Researcher: The target is 6-carboxy-5,6,7,8-tetrahydropterin synthase from Macrococcus canis.

Target sequence: MSLDQIQNKTSAYYRQAIDIEVDFQFKTSNRIFFPGNHYKDLVDHSYSFTLTVTSNVDEYGLGIDFFEIRRLYNEHIAPTVNAPIINEVLPHINTTVENLCYFLWQSFDKVLPETVSIQSIVLSENDTHRAILKREYLNNGGLL

Starting minibinder sequence: SPADEEAIRQLREGIADLERFYADPDANPIKTMLKGFDLAFTIVANAKSGNPEIRELIEQGRAILIAYAEANQ

Predicted starting complex, target first:
């Protein structure tokens, strides 16, 4: 049987939930502040993060379109996180990976369709340091 | 234009929301920070507007974000 002979089928798994992960990168400069008037500067620094969402699988076996998630990010979120200096666009926070996780969460919550729910954001500053924000933490804090 | 009127509405709403949360001593500080992110998002989305009213609202929005940061140091 060749691929051309394969016919479309309707999935038996209607409204099943599945988690989908999508990876992103952004680059910015920022100053991060520590107690005692200390700081560190990250210049043209590359961050990476993974968004995990729960999506229902439709009658064709399809969840949310990965390309649609990426398009929403590129149009609505990327301009902020790829700012030359992210402190200037988020002046109300210390731009730690912890606070940037909350920013990313809020940003995706604003742009993603109501049919998907965010389960986690894992933001890596580098190969050894990452912060994880999970849905259960926001539920426990009364933020959902 | 309709796009400009929507931007003005969103900026005014974001500023007003943050002012209410900032003035409330019982407000959850994380929710206040998240409202700040909503305003920052709207400011960035409109940063290149030539409309003078939008530019004024952006400056007001940035000022309240900075004031919030200073008050919580």
């Amino acid at each position: 049987m060749s691929l051309d002979q394969i016919q479309n089928k309707t999935s038996a798994y209607y409204r099943q939930a599945i988690d989908i992960e999508v990876d992103f990168q952004f680059k910015t400069s920022n100053r991060i502040f520590f107690p005692g008037n200390h700081y560190k500067d990250l210049v043209d620094h590359s961050y990476s993060f993974t968004l995990t969402v729960t999506s229902n699988v439709d009658e064709y076996g399809l969840g949310i379109d990965f390309f649609e998630i990426r398009r929403l990010y590129n149009e609505h979120i990327a301009p902020t996180v790829n700012a030359p200096i992210i402190n200037e666009v988020l002046p109300h926070i210390n731009t730690t990976v912890e606070n940037l996780c909350y920013f990313l969460w809020q940003s995706f919550d604003k742009v993603l369709p109501e049919t998907v729910s965010i389960q986690s954001i894992v933001l890596s500053e580098n190969d050894t340091h990452r912060a994880i924000l999970k849905r259960e933490y926001l539920n426990n804090g009364g933020l959902l | 234009s309709p796009a400009d009127e929507e931007a003005i509405r969103q900026l005014r709403e974001g500023i007003a929301d943050l002012e209410r949360f900032y003035a409330d001593p019982d407000a959850n500080p994380i929710k206040t920070m998240l409202k700040g992110f909503d305003l920052a998002f709207t400011i960035v989305a409109n940063a290149k507007s030539g409309n003078p009213e939008i530019r004024e609202l952006i400056e007001q929005g940035r000022a309240i974000l900075i004031a919030y940061a200073e008050a919580n140091q």

Modeller: All structures and binding outcomes here are computed predictions, not measurements.

Researcher: What happens in the first trial, with isoleucine in place of Met33 in the binder's second helix?

Modeller: The edit is computed to be unfavorable. Met33 lies against the target's Ile93 and Tyr102 and makes a backbone hydrogen bond to its His92. With isoleucine, no reliable bound arrangement emerges. A shorter, branched side chain may fit less well than flexible methionine. The starting design remains the baseline.

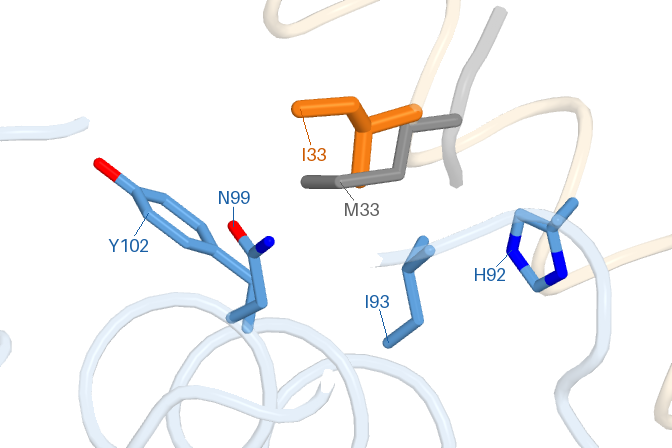
Isoleucine in place of Met33 near target His92, Ile93, Asn99 and Tyr102, with the old side chain gray, the new one orange and target residues blue. Only one of the repeated predictions is pictured each time, with dashes for its possible hydrogen bonds; only those that persist from model to model count as bonds in the text.

Researcher: What about asparagine in place of Asp38, together with valine in place of Leu65?

Modeller: That pair is computed to be unfavorable. Asp38 hydrogen-bonds to target Gln106 and forms a salt bridge with target Lys110, while Leu65, in the third helix, rests on target Pro91 and His92. The variant's placement is uncertain. Losing the charge, shortening the hydrophobic side chain or both could be responsible.

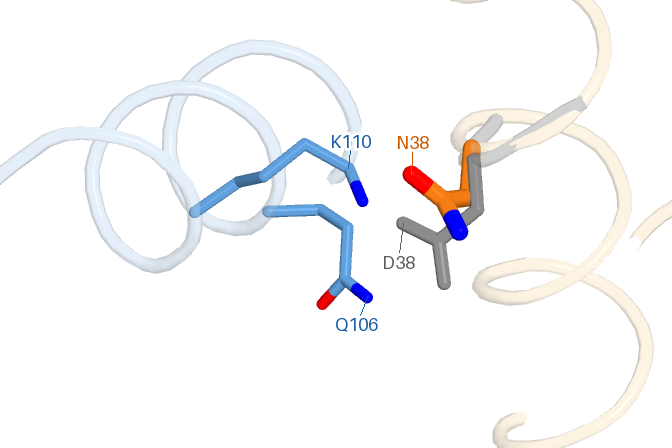
Asparagine in place of Asp38, overlaid on the earlier design's pose beside target Gln106 and Lys110.

Researcher: And isoleucine in place of Tyr68, in the third helix?

Modeller: This is computed to be favorable and becomes the baseline. Both side chains lie against target His92, so that contact apparently needs no aromatic ring. Binder Met33 also gains contact with target Asn99, suggesting that the benefit may come from how the neighboring helix settles.

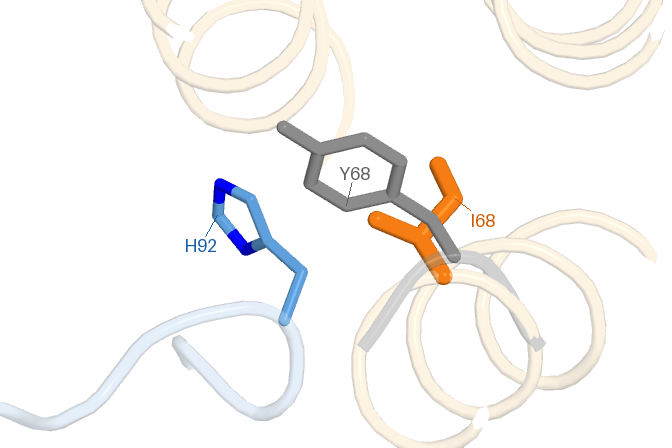
Isoleucine in place of Tyr68, beside target His92.

Researcher: How does the binder fare with tyrosine in place of Phe37 and tryptophan in place of Phe41?

Modeller: Together they are computed to be strongly unfavorable. Phe37 nestles among target Leu90, His92, Ile93, Tyr102, Phe103 and Gln106, and Phe41 meets target His76, Ser107, Lys110 and Val111. The variant cannot be placed with confidence. The added hydroxyl or the larger ring may crowd its site, but this trial cannot separate them.

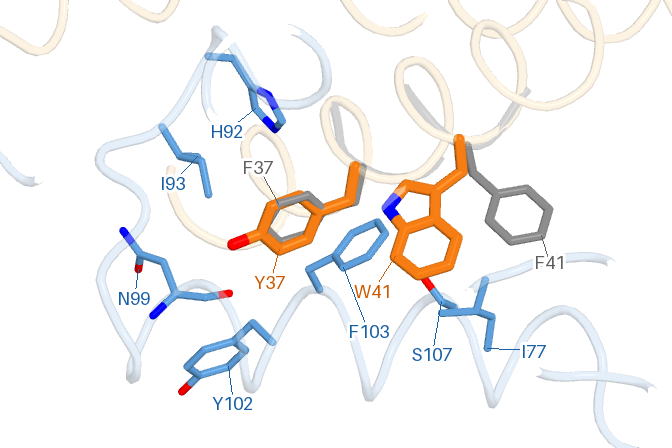
Tyrosine in place of Phe37 and tryptophan in place of Phe41, overlaid on the earlier pose near target Ile77, His92, Tyr102, Phe103 and Ser107.

Researcher: What does asparagine in place of Ala69 do?

Modeller: It is computed to be about neutral, so the baseline keeps alanine. Ala69, in the third helix, touches target His92. Asparagine preserves that contact, reaches target Pro91 and hydrogen-bonds to its backbone, while binder Leu34 gains a backbone hydrogen bond to target Gln106. However, binder Asp38, Phe41 and Val44 lose packing against target Gln106, Ser107 and Thr80, respectively. The gains and losses may cancel.

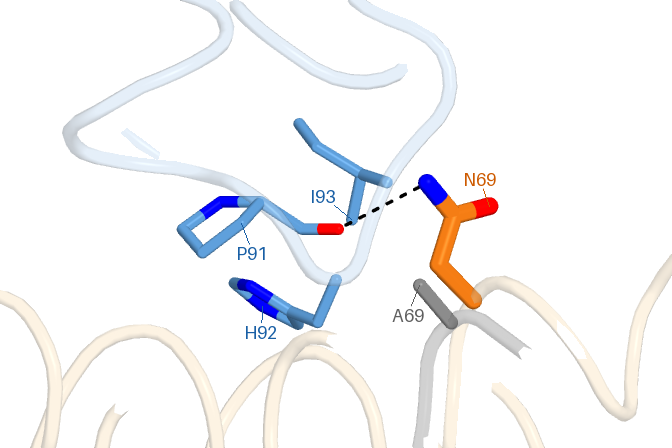
Asparagine in place of Ala69, near target Pro91, His92 and Ile93.

Researcher: What about glycine in place of Phe41?

Modeller: The effect is computed to be strongly unfavorable. Glycine removes the ring that spans target His76, Ser107, Lys110 and Val111, and no dependable pose remains. Lost hydrophobic packing is a likely cause, and glycine may also loosen the binder's second helix.

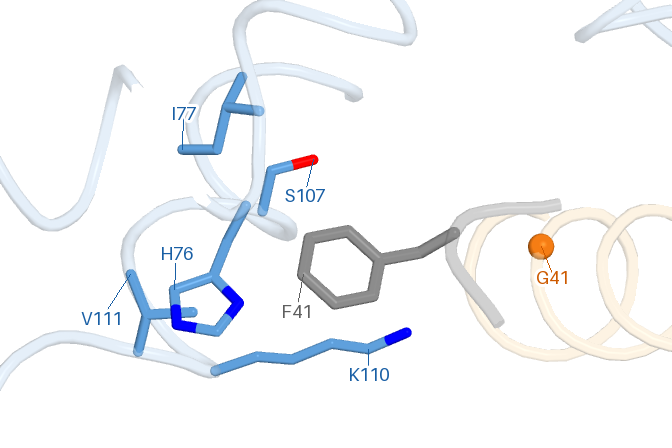
Glycine in place of Phe41, facing target His76, Ile77, Ser107, Lys110 and Val111.

Researcher: And methionine in place of Phe37?

Modeller: That edit is computed to be unfavorable. Phe37 occupies the site lined by target Leu90, Ile93, Tyr102 and Phe103, whereas methionine's contacts are uncertain. Since both are hydrophobic, the site seems to prefer the breadth and rigidity of a ring.

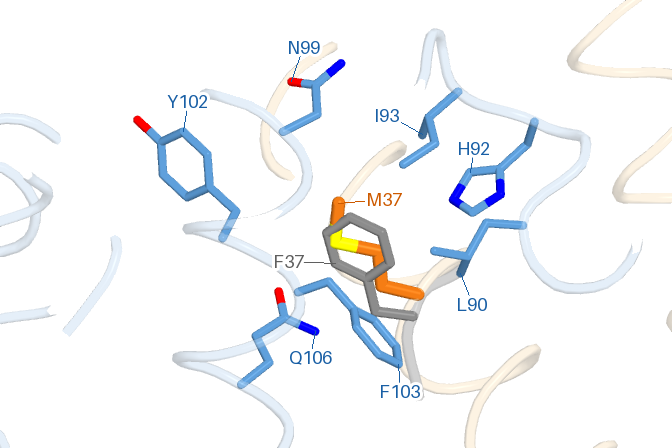
Methionine in place of Phe37, among target Leu90, His92, Ile93, Tyr102 and Phe103.

Researcher: How does alanine in place of Ile66 compare with the baseline?

Modeller: It is computed to be unfavorable. Ile66 reaches from the third helix to target Pro91, and the alanine variant has no clear docking position. A methyl group is probably too short to cover the proline's nonpolar ring.

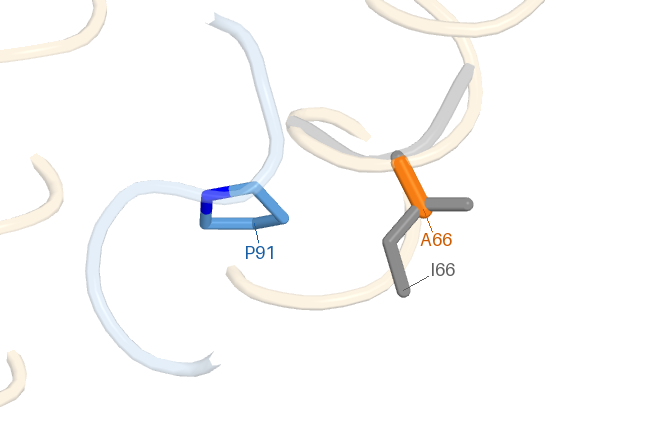
Alanine in place of Ile66, beside target Pro91.

Researcher: What comes of tyrosine in place of Met33?

Modeller: Tyrosine there is computed to be strongly unfavorable. The baseline's methionine fits against target Ile93, Asn99 and Tyr102, but the variant gives no trustworthy arrangement. A rigid ring may be unable to follow the same contour.

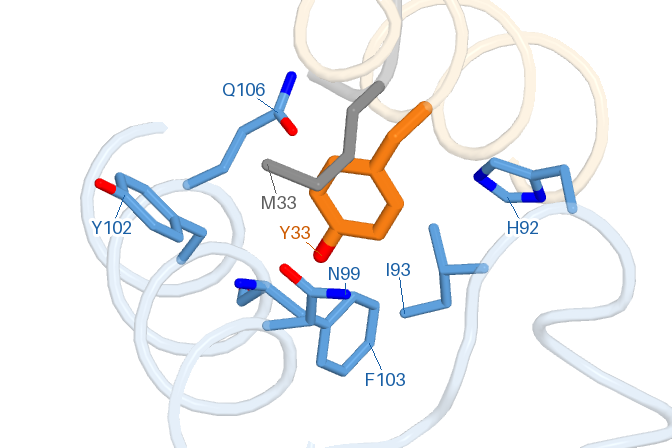
Tyrosine in place of Met33, near target His92, Ile93, Asn99 and Tyr102.

Researcher: And glycine in place of Ala69?

Modeller: This edit is computed to be strongly favorable, and it joins Ile68 in the baseline. Alanine rests on target His92, whereas glycine only grazes that residue and target Pro91. Binder Asn72 gains a hydrogen bond to the backbone of target His92, although binder Val44 loses contact with target Val89. Removing the side chain may let the helix end settle differently. Size alone is not the explanation, because the larger asparagine is about neutral.

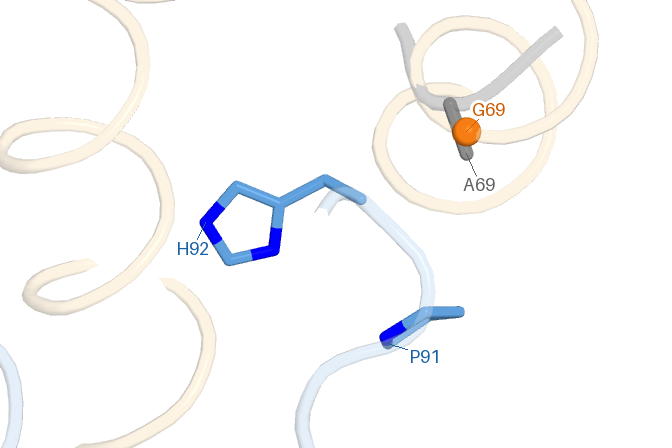
Glycine in place of Ala69, beside target Pro91 and His92.

Researcher: What happens with aspartate in place of Phe41?

Modeller: It is computed to be unfavorable. Aspartate trades the ring's broad packing for a salt bridge with target Lys110. Binder Leu34 gains a backbone hydrogen bond to target Gln106, but binder Leu34, Phe37 and Val44 lose packing against target Tyr102, Gln106 and Thr80, respectively. Pairing charges apparently cannot make up for the lost nonpolar coverage.

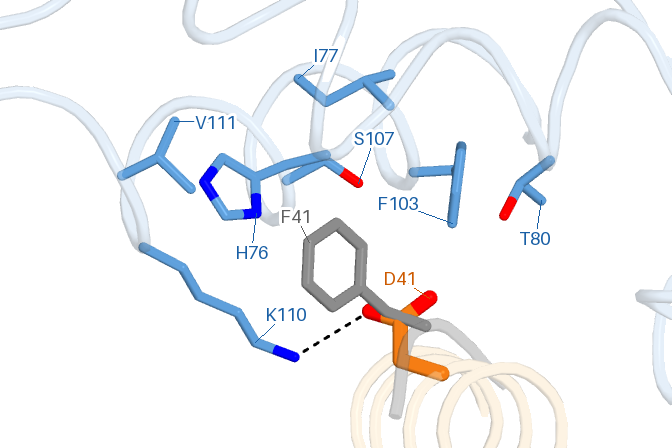
Aspartate in place of Phe41, near target His76, Ser107, Lys110 and Val111.

Researcher: How about phenylalanine in place of Ile30, with lysine in place of Ala45, both in the second helix?

Modeller: The combination is computed to be favorable, and both edits enter the baseline. Ile30 touches target Leu143, while phenylalanine lies against target Tyr102, pairing aromatic side chains. Binder Leu34 leaves that tyrosine, gaining contact with target Leu144 and a backbone hydrogen bond to target Gln106. Binder Val44 regains target Val89, and binder Lys31 loses target Leu143. Neither residue at position 45 makes a lasting target contact, but this trial alone cannot assign the credit.

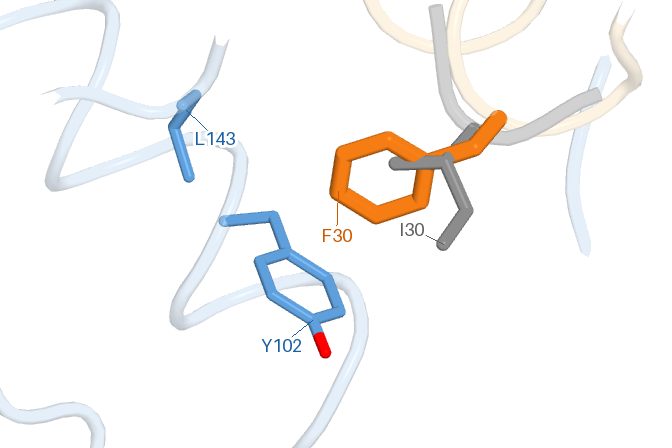
Phenylalanine in place of Ile30, near target Tyr102 and Leu143.

Researcher: What does isoleucine in place of Gly36 do?

Modeller: That is computed to be strongly unfavorable. Gly36, in the second helix, just brushes target His92, and with isoleucine the binder's placement becomes unreliable. The light contact may mark a gap too narrow for a branched side chain.

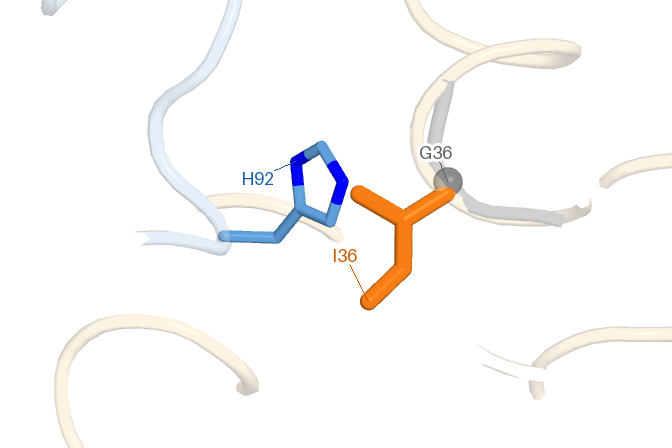
Isoleucine in place of Gly36, overlaid on the earlier pose beside target His92.

Researcher: And isoleucine in place of Phe30, keeping Lys45?

Modeller: The reversal is computed to be strongly unfavorable. Position 30 switches from target Tyr102 back to target Leu143, which binder Lys31 also touches again. Binder Leu34 returns to target Tyr102, losing target Leu143 and Leu144 and its backbone hydrogen bond to target Gln106. This isolates Phe30 as important with Lys45 present, probably through both its own packing and the positioning of Leu34.

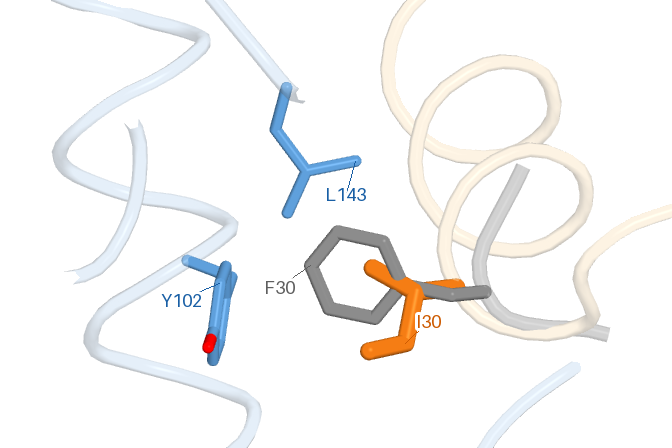
Isoleucine in place of Phe30, near target Tyr102 and Leu143.

Researcher: What about leucine in place of Val44?

Modeller: Leucine is computed to be unfavorable. From the second helix, valine contacts target Pro79, Thr80 and Val89, of which leucine keeps only Thr80. The compact branch seems to match this patch better than a longer side chain does.

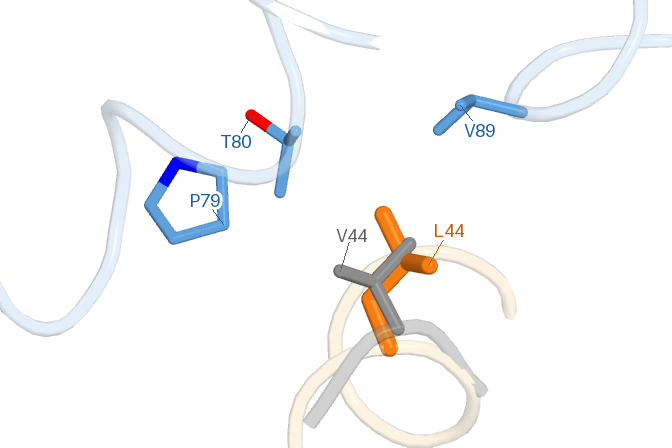
Leucine in place of Val44, facing target Pro79, Thr80 and Val89.

Researcher: How does tryptophan in place of Met33 fare?

Modeller: It is computed to be strongly unfavorable. Tryptophan retains methionine's packing against target Ile93, Asn99 and Tyr102 and the backbone hydrogen bond to target His92, so its own contacts do not explain the result. Neighboring binder Leu34 loses target Leu144 and its hydrogen bond to target Gln106, which suggests that the bulk disturbs the surrounding fit.

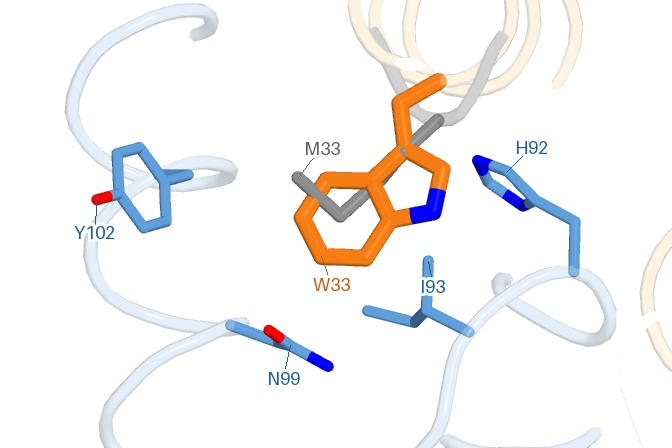
Tryptophan in place of Met33, near target His92, Ile93, Asn99 and Tyr102.

Researcher: Which design ranks best overall?

Modeller: The one with phenylalanine in place of Ile30, lysine in place of Ala45, isoleucine in place of Tyr68 and glycine in place of Ala69. Relative to the start, this set is computed to be strongly favorable, and the interface is predicted with confidence.

Final sequence: SPADEEAIRQLREGIADLERFYADPDANPFKTMLKGFDLAFTIVKNAKSGNPEIRELIEQGRAILIAIGEANQ

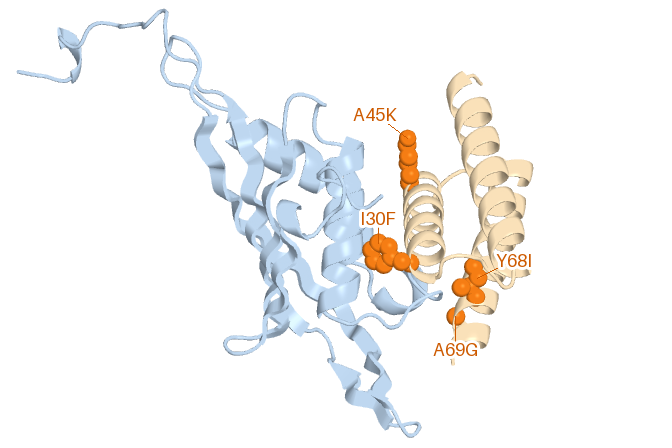
The whole final complex, with the target pale blue, the binder pale orange and side chains that differ from the start as orange spheres.

Researcher: What does this target want from a binder?

Modeller: The predictions favor a closely shaped hydrophobic face on the binder's second helix. That means aromatic Phe30 against target Tyr102, flexible Met33 beside target Ile93 and Asn99, Phe37 in the site around target Phe103, Phe41 across target His76, Ser107 and Lys110, and compact Val44 by target Pro79, Thr80 and Val89. Binder Leu34 covers target Leu143 and Leu144, and acidic binder Asp38 pairs with target Gln106 and Lys110, though neither is edited alone.

On the third helix, they favor aliphatic Leu65, Ile66 and Ile68 around the target's Pro91 and His92 loop, with glycine at position 69, although Leu65's separate contribution is unresolved. Binder Arg62 adds a modelled hydrogen bond to the backbone of target Glu88.

They disfavor isoleucine or large rings at binder position 33, bulk at 36, replacing the phenylalanines at 30, 37 or 41, lengthening Val44 and trimming Ile66. In these predictions, a new hydrogen bond or salt bridge brings no gain when it comes with widespread loss of packing.